LexA is the bacterial repressor that keeps the SOS response to DNA damage switched off. The site studied here was a patch of strands and neighbouring loops, approached by an antibody Fv.

Target sequence: MNEQDKWDKNSSKTIDIPLLGVVACGVPMLAEENILERIPIDTNIAKPPYKYFLLRAKGTSMNKKDIEEGDLLLVRVQSTANNGDIVVALVNDEATVKEYRKVGNIVVLKPHSTDPDNKRIILTENLVIQGIVVLVIPRV

Starting Fv: VH: DVQLKQSGPGLVQPSQSLSITCTVSGFSSTNYADHWVRQSPGKGLEWLGVITYDGSTKYNAAFISRLTISKDNSKSQVFFKMNSLQANDTGIYYCGRGETEDVIQYWGQGTSVTVSS VL: DIQMTQTTSSLSASLGDRVTISCRASQDIDDDLNWYQQKPDGTVKLLIYYADILYSGVPSRFSGSGSGTDYSLTISNLEQEDIATYFCQQFDNGRVTFGGGTKLEIK

Predicted starting complex, target first:
């Protein structure tokens, strides 16, 4: 095995993941005007064939789950969630990051926050899931 | 309409095993958990354990050495087996299902179990 | 382990009364609490989940309230079919603890 073969084998381990500026209803998330930059992520983390985006965390609604303002969230693109997933969702056209819980026709989006003003959101419909958070990359 | 039907013997001799089968009908979700709960005479409800759709289990530490919860998803059945029963294991045993492991939305009719010498 | 305490084990009230049943957790459980009704024949039903959300098909005379460590179930306009034992239940990652129950009788 020559040096070039070893090099080529090692160089195949990352994928460029878009960091988005906006998560909004009716705007294509991956349009070039919405991509702030592309960040290489290990394919053992961002696994094909799934699609991903990065989002920078804002606010304190999930700080008891170690999501601090400024952290990068690796989000796997999907329109559904399981109970216990941390979702990126649109509620009244505004993005929120919460724990997803569903029983019957009721969805509860639960914060995990040290701020008691961060309230759970109870919905019977009109939830748009953009994806689930699969990794938190702390701000340095 | 969701129904949980429990089957199993009601009279068990000391040191023998208790087996209860919970058969679920009318449930259409693929994300669910099944709990087992008992009620002894003069006591409240006591949680025994849970099994999720993927087969993962959690047990009350007081019962983990003698309790096995298992399932057969193709038959919509959940199985409860507890070994080494004694008189203080007398009570009513329930299965319960929820779309999440947090909430028991549907309960079986209960299985009255008497452990006699 | 989180312990759930229902200090009132038995309670009598008249038809049409408003009844409040209390439940206290040994630590903050962040609204992770459910209420169940057990009829005299042993039938158990969910009433309230996540502290204050009424389960589908449950009469609106039932309501839940509370936060932190202190929670309550309220039954307004008490009816004969409300004769039952009421249990609170906390949850923590699939693990469950029940309160001791409050038996409600109608005088």
């Amino acid at each position: 095995m020559n040096e070039q073969d070893k090099w080529d084998k090692n160089s195949s381990k990352t994928i460029d993941i878009p960091l988005l500026g906006v998560v909004a209803c009716g705007v294509p998330m991956l349009a070039e005007e919405n991509i702030l930059e592309r960040i290489p992520i290990d394919t053992n983390i961002a696994k094909p064939p799934y699609k991903y985006f990065l989002l920078r965390a804002k606010g304190t609604s999930m700080n008891k789950k170690d999501i601090e303002e400024g952290d990068l969230l690796l989000v796997r693109v999907q329109s559904t969630a399981n109970n216990g997933d941390i979702v990126v969702a649109l509620v009244n056209d505004e993005a929120t990051v919460k724990e997803y819980r569903k029983v019957g026709n009721i969805v509860v989006l639960k914060p995990h926050s040290t701020d008691p003003d961060n309230k759970r959101i109870i919905l019977t419909e009109n939830l748009v899931i953009q994806g689930i958070v699969v990794l938190v990359i702390p701000r340095v | 309409d969701v129904q949980l039907k429990q089957s199993g013997p009601g009279l068990v001799q000391p040191s023998q095993s208790l087996s209860i089968t919970c058969t679920v009908s009318g449930f259409s979700s693929t994300n669910y958990a099944d709990h087992w709960v008992r009620q002894s005479p003069g006591k409240g409800l006591e949680w025994l354990g849970v099994i999720t759709y993927d087969g993962s289990t959690k047990y009350n530490a007081a019962f983990i050495s003698r309790l096995t919860i298992s399932k057969d998803n193709s038959k919509s059945q959940v199985f409860f087996k507890m070994n080494s029963l004694q008189a203080n294991d007398t009570g009513i045993y329930y299965c319960g299902r929820g779309e999440t492991e947090d909430v028991i939305q549907y309960w079986g009719q209960g299985t009255s179990v008497t452990v006699s010498s | 382990d989180i312990q759930m305490t229902q200090t009132t084990s038995s309670l009598s009230a008249s038809l049409g009364d408003r009844v409040t049943i209390s439940c206290r957790a040994s630590q903050d459980i962040d609204d992770d609490l459910n209420w169940y009704q057990q009829k005299p024949d042993g039938t158990v039903k969910l009433l309230i989940y996540y502290a204050d959300i009424l389960y589908s098909g449950v009469p609106s005379r039932f309501s839940g309230s509370g936060s932190g460590t202190d929670y309550s179930l309220t039954i307004s306009n008490l009816e004969q079919e409300d004769i039952a034992t009421y249990f609170c239940q906390q949850f923590d990652n699939g693990r469950v603890t029940f309160g001791g129950g409050t038996k409600l009788e109608i005088k």

All structures, and all changes in binding, were computed by a model that rated predicted interfaces; nothing was measured. Residues are numbered sequentially along each chain. Antibody residues carry VH or VL, and all others belong to LexA.

The strands presented hydrophobic Val103, Ile106, Val108 and Ile122 alongside basic Arg101 and Lys110, while the loops supplied Asn82, Asn83, Gly104 and Arg120. The starting Fv met the basic residues with VL Asp30, Asp32 and Asp52, and the hydrophobic ones with VL Tyr49, Tyr50 and Ile53. Its CDR-H3 reached Asn83, Val103 and Gly104. Each step was made on, and compared with, the best design so far, called the template.

Step 1, VL Y49F+Y50L+D52L, left the modelled interaction about the same. At framework position VL 49, phenylalanine kept the tyrosine's contact with Val103 and also reached Ile106. In CDR-L2, VL Leu50 still lay against Arg101 and Val108 and kept the backbone hydrogen bond to Arg120, but VL Leu52 only grazed Arg120, where the aspartate had formed a salt bridge. New contacts elsewhere, including a salt bridge from VH Asp102 to Arg101, may have offset that loss. The starting Fv remained the template.

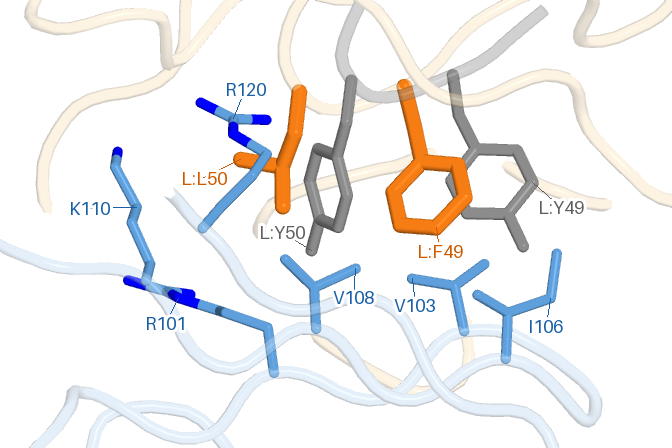
VL Y50L and Y49F near LexA Arg101, Val103, Ile106 and Val108, with old side chains in gray, new ones in orange and target residues in blue. Throughout, dashed lines are the polar contacts of just the one model drawn; the text follows the consensus of the predictions, so the two can differ.

Step 2 tried VH N31P+E99D with VL D32R, and the predicted effect was negative. The model could not place this variant reliably. In the template, VH Asn31 of CDR-H1 had brushed Asn82, VH Glu99 of CDR-H3 had hydrogen-bonded to the Gly104 backbone, and VL Asp32 of CDR-L1 had paired with Arg101 and Lys110. An arginine facing those positive charges was the likeliest problem, though it was not tested alone.

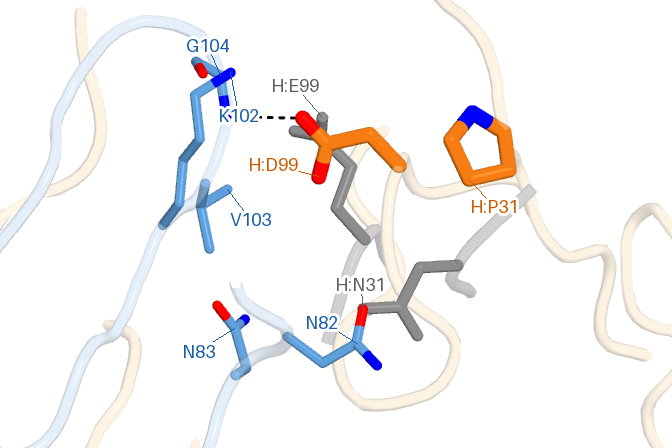
VH E99D and N31P beside LexA Asn82, Asn83 and Gly104.

With VH E99H and VL Y50Q+D52Y in step 3, the modelled interaction got weaker. No trustworthy pose emerged. The replacements removed the carboxylate bonded to Gly104, the ring resting on Arg101 and Val108, and the charge paired with Arg120, which was perhaps too much to give up at once.

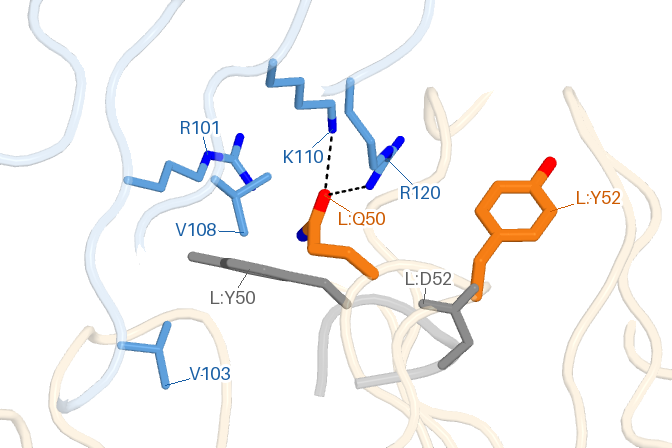
VL Y50Q and D52Y with LexA Arg101, Val108 and Arg120.

Step 4 combined VH Q105V and VL Y49D, with a negative predicted effect. Both original residues, the glutamine in CDR-H3 and the framework tyrosine, had leaned on Val103, and the variant's placement was uncertain. Aspartate is costly to bury against a valine, so it plausibly suited this spot poorly.

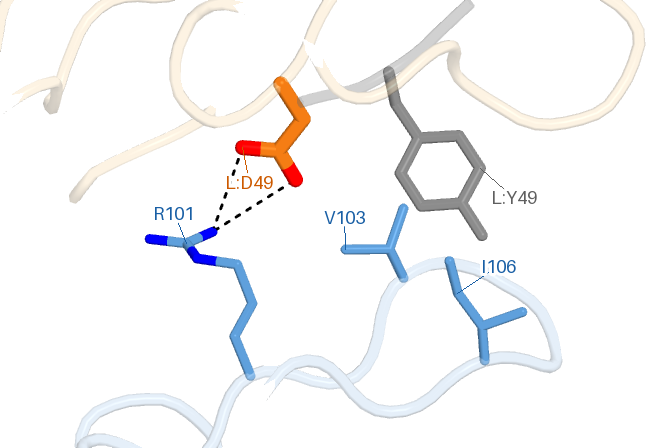
VL Y49D near LexA Arg101, Val103 and Ile106.

In step 5, VH E101P with VL I29V made the modelled interaction stronger. Neither position, in CDR-H3 and CDR-L1 respectively, touched LexA consistently before or after. Their neighbours changed instead: VH Asp102 gained a salt bridge to Arg101, and VL Asp30 settled against Lys110. Proline restricts the backbone and valine is a little smaller than isoleucine, so either might have adjusted its loop, but the credit could not be divided. This variant became the template.

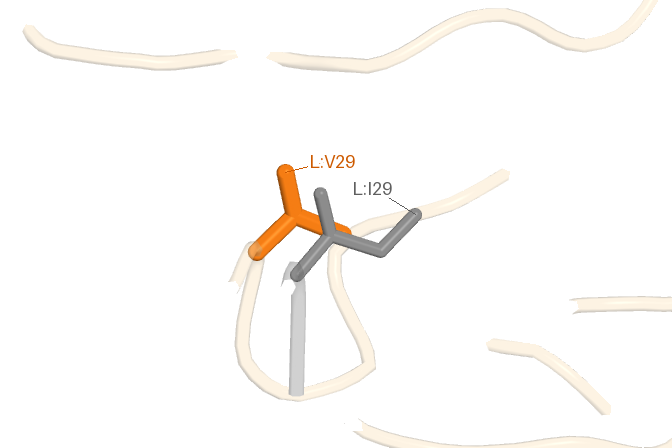
VL I29V, with no LexA residue close enough to be drawn.

Step 6, VH D102G with VL Y49H, had a strongly negative predicted effect. Glycine gave up the salt bridge to Arg101, while the smaller, more polar histidine still touched Val103. VH Glu99 lost its bond to Gly104 and VL Tyr50 slipped off Val103, despite new VH contacts with Asn82, Asn83 and Arg101. A flexible glycine may have unsettled CDR-H3, although the histidine could also have contributed.

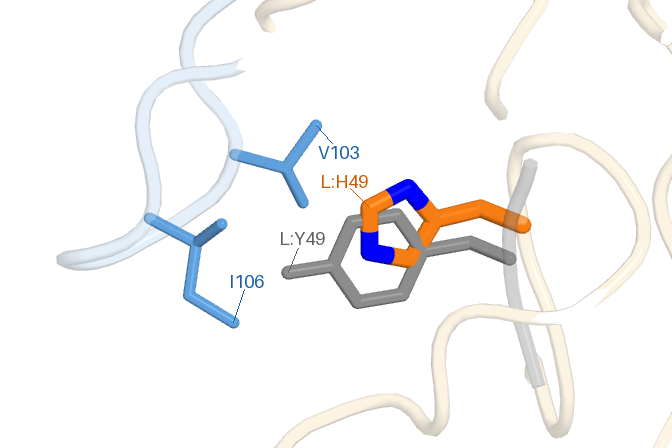
VL Y49H next to LexA Val103 and Ile106.

The CDR-L2 replacements of step 7, VL Y50K+Y55T, left the modelled interaction much weaker. VL Tyr50 had covered Arg101, Val103 and Val108 and made a backbone hydrogen bond to Arg120, whereas VL Tyr55 had only skimmed Val103. With no dependable pose to inspect, the reason could only be inferred: lysine would bring a positive charge close to the target's arginines and cover the valines poorly.

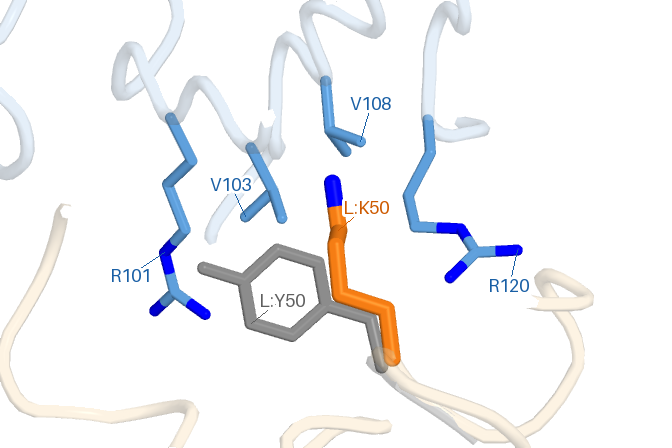
VL Y50K, laid onto the template's pose, among LexA Arg101, Val103, Val108 and Arg120.

For step 8, VL Y50H+I53P, the predicted effect was strongly negative. The Fv adopted a different pose, in which VL His50 touched and hydrogen-bonded to Arg120 but no longer covered Arg101 or the valines. VL Pro53 lost the hold that isoleucine had on Ile122. CDR-L2 thus gave up its hydrophobic contacts, and the proline may also have distorted the loop.

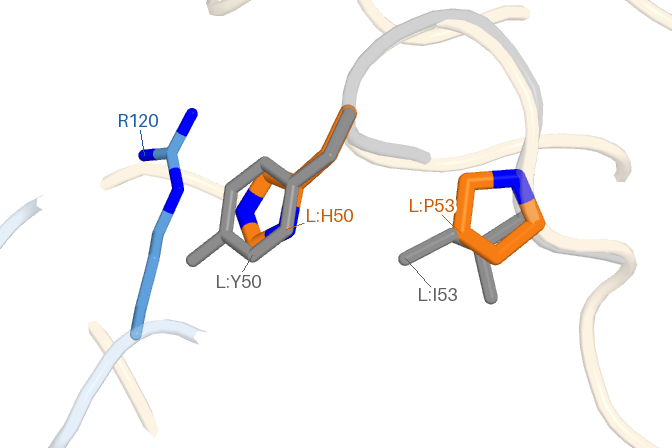
VL Y50H and I53P near LexA Arg120, with the earlier Fv laid onto the new pose.

Step 9 joined VH V103N to VL Y49L+D52G, and the modelled interaction weakened. VH Asn103 in CDR-H3 sat more closely against LexA Val103 than the valine had, and VL Leu49 kept the tyrosine's contact there. VL Gly52, however, could not pair with Arg120. VL Asp30 also let go of Lys110 entirely and made a backbone hydrogen bond to Arg120 instead. The lost charge pairs probably outweighed the new contacts.

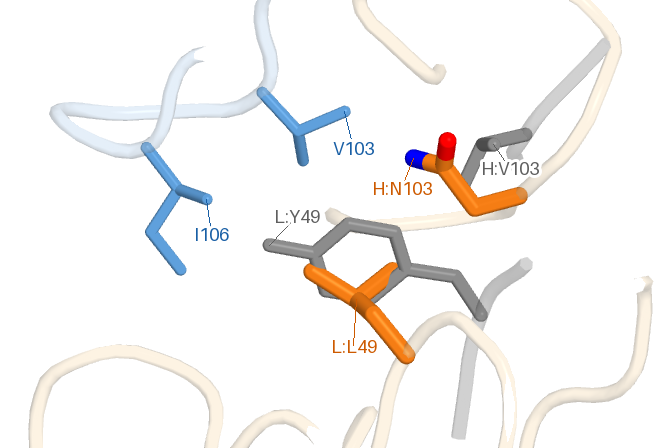
VL Y49L and VH V103N around LexA Val103 and Ile106.

In step 10, VH Q105L with VL V29I had a negative predicted effect. Leucine rested on Val103 as glutamine had, and the restored VL Ile29 made no lasting contact with LexA, so the contacts did not explain the result. It fitted a role for VL Val29 in step 5, but the leucine could equally have been responsible.

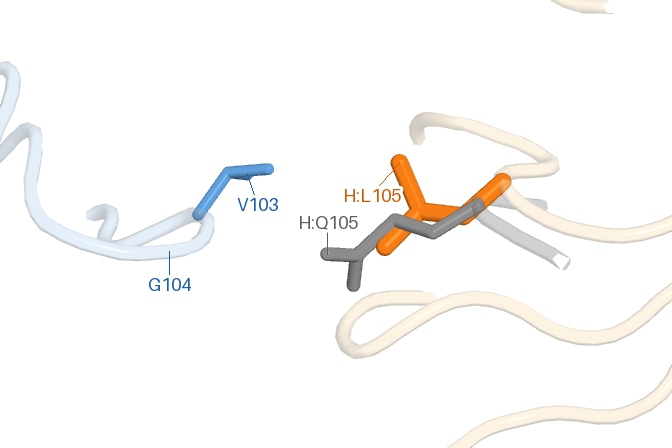
VH Q105L beside LexA Val103 and Gly104.

VL Y49R+D52E, in step 11, gave a weaker modelled interaction. The pose changed, and neither new residue stayed in contact with LexA, so both the packing on Val103 and the salt bridge to Arg120 were gone. Glutamate preserved the charge at VL 52, which made the arginine at a hydrophobic contact the likelier cause, though the longer acid might also have fitted badly.

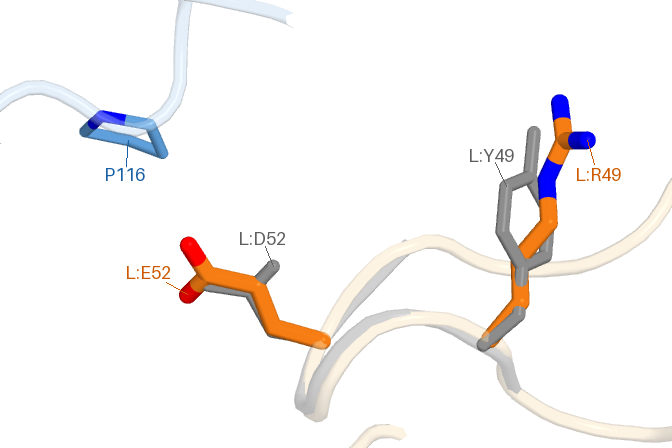
VL Y49R and D52E with LexA Pro116, the earlier Fv laid onto the new pose.

Step 12, VH N31R+D102Y, was about neutral in its predicted effect. The long VH Arg31 lay against Asn82 and hydrogen-bonded to it, where asparagine had scarcely reached, and VH Glu99 gained a backbone bond to Asn83. VH Tyr102 lost the salt bridge to Arg101 and found no steady partner. Gain and loss may have cancelled, and the lost bridge alone now seemed unlikely to explain step 6. The template was unchanged.

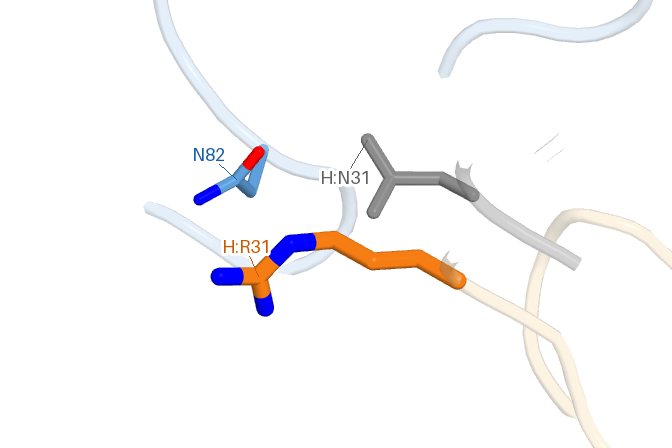
VH N31R next to LexA Asn82.

Step 13 brought VH E99D+V103I with VL I53L, and the modelled interaction hardly changed. VH Asp99 kept the bond to the Gly104 backbone, VH Ile103 made fuller contact with LexA Val103, and VL Leu53 still met Ile122. VL Asp28 gained a salt bridge to Lys64. These conservative replacements were tolerated but not kept, which suggested that E99D had not been the main trouble in step 2.

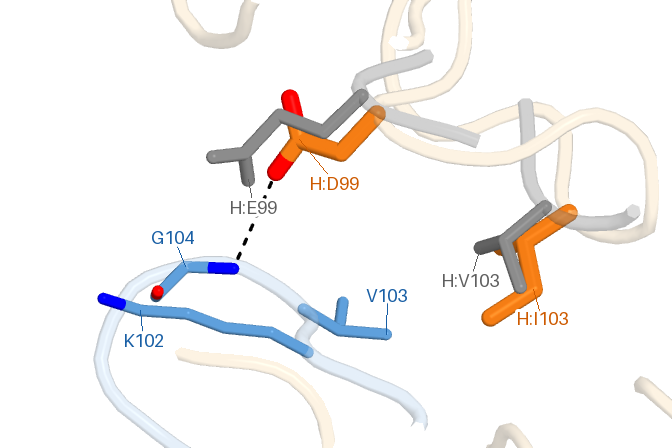
VH E99D and V103I near LexA Lys102, Val103 and Gly104.

For VH N31R with VL D31L+Y55F, in step 14, the predicted effect was positive. VH Arg31 again engaged Asn82, and VH Glu99 again bonded to Asn83, this time with VH Asp102 still paired to Arg101. In CDR-L1, VL Leu31 packed against Arg120, which the aspartate had hardly reached; an arginine's long hydrocarbon stem can accept such a nonpolar partner. VL Phe55 remained at the fringe of Val103. As in step 12, VL Asp30 packed less on Lys110 and VL Tyr50 left Val103. No replacement was isolated, and all three passed into the new template.

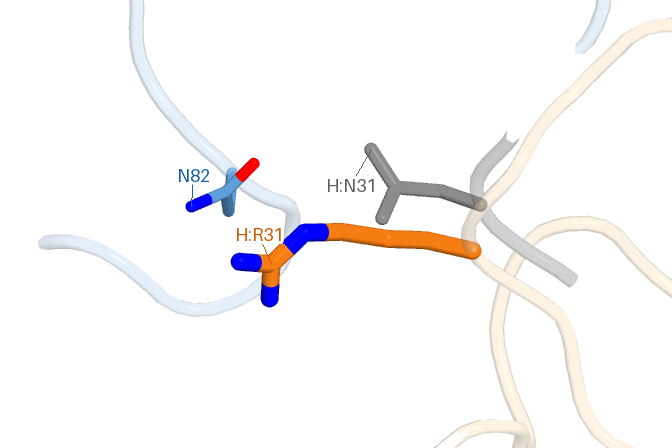
VH N31R with LexA Asn82.

Step 15 tested VH E99T with VL D32E+Y50D, and the modelled interaction got far weaker. The variant had no convincing pose. VH Glu99 had been linking Asn83, Val103 and Gly104, and threonine lacked its reach and charge. VL Glu32 lengthened the acid paired with Arg101 and Lys110, while VL Asp50 put a charge where a ring had covered Val108. Adding negative charge near the basic residues was apparently no substitute for fit.

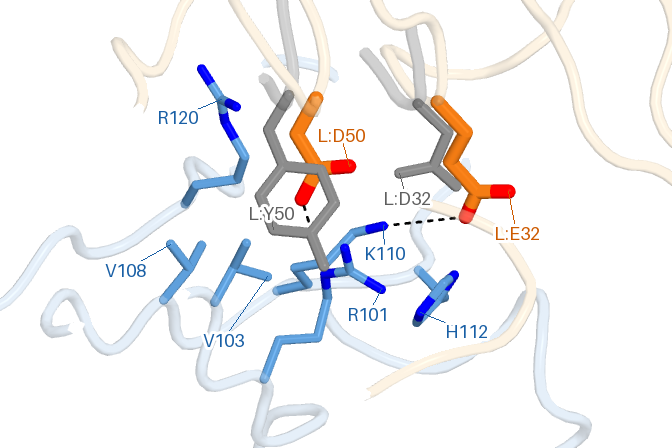
VL Y50D and D32E among LexA Arg101, Val108, Lys110 and Arg120.

The best design overall came from step 14 and carried VH N31R+E101P with VL I29V+D31L+Y55F. Its interface was predicted with confidence, and its modelled interaction was far stronger than that of the starting Fv.

Final Fv: VH: DVQLKQSGPGLVQPSQSLSITCTVSGFSSTRYADHWVRQSPGKGLEWLGVITYDGSTKYNAAFISRLTISKDNSKSQVFFKMNSLQANDTGIYYCGRGETPDVIQYWGQGTSVTVSS VL: DIQMTQTTSSLSASLGDRVTISCRASQDVDLDLNWYQQKPDGTVKLLIYYADILFSGVPSRFSGSGSGTDYSLTISNLEQEDIATYFCQQFDNGRVTFGGGTKLEIK

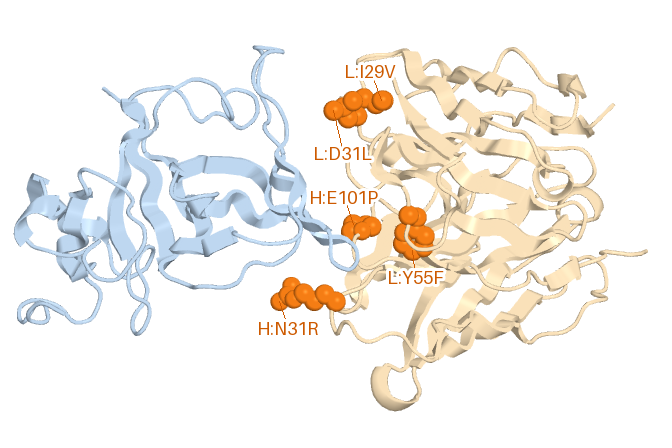
The whole final complex, with LexA in pale blue, the Fv in pale orange and side chains that differ from the start as orange spheres.

Taken together, the predictions favored acids aimed at LexA's basic residues and nonpolar cover for its hydrophobic strands, although every replacement was judged in combination. The charge pairs ran from VL Asp30 to Lys110, from VL Asp32 to Arg101 and Lys110, and, with more room for exchange, from VL Asp52 to Arg120 and VH Asp102 to Arg101. The packing called for tyrosine or phenylalanine at VL 49 on Val103, tyrosine or leucine at VL 50 on Arg101 and Val108, and isoleucine or leucine at VL 53 on Ile122. At the loops, the favored design had an acid at VH 99 for Gly104, VH Thr100 on Asn83, VH Arg31 on Asn82 and VL Leu31 on Arg120. It also kept VH Gln105 against Val103, with VH Pro101 and VL Val29 just outside the interface. The predictions argued against charged or more polar residues at VL 49 and 50, a positive charge at VL 32, and glycine or proline in place of a side chain that held the target.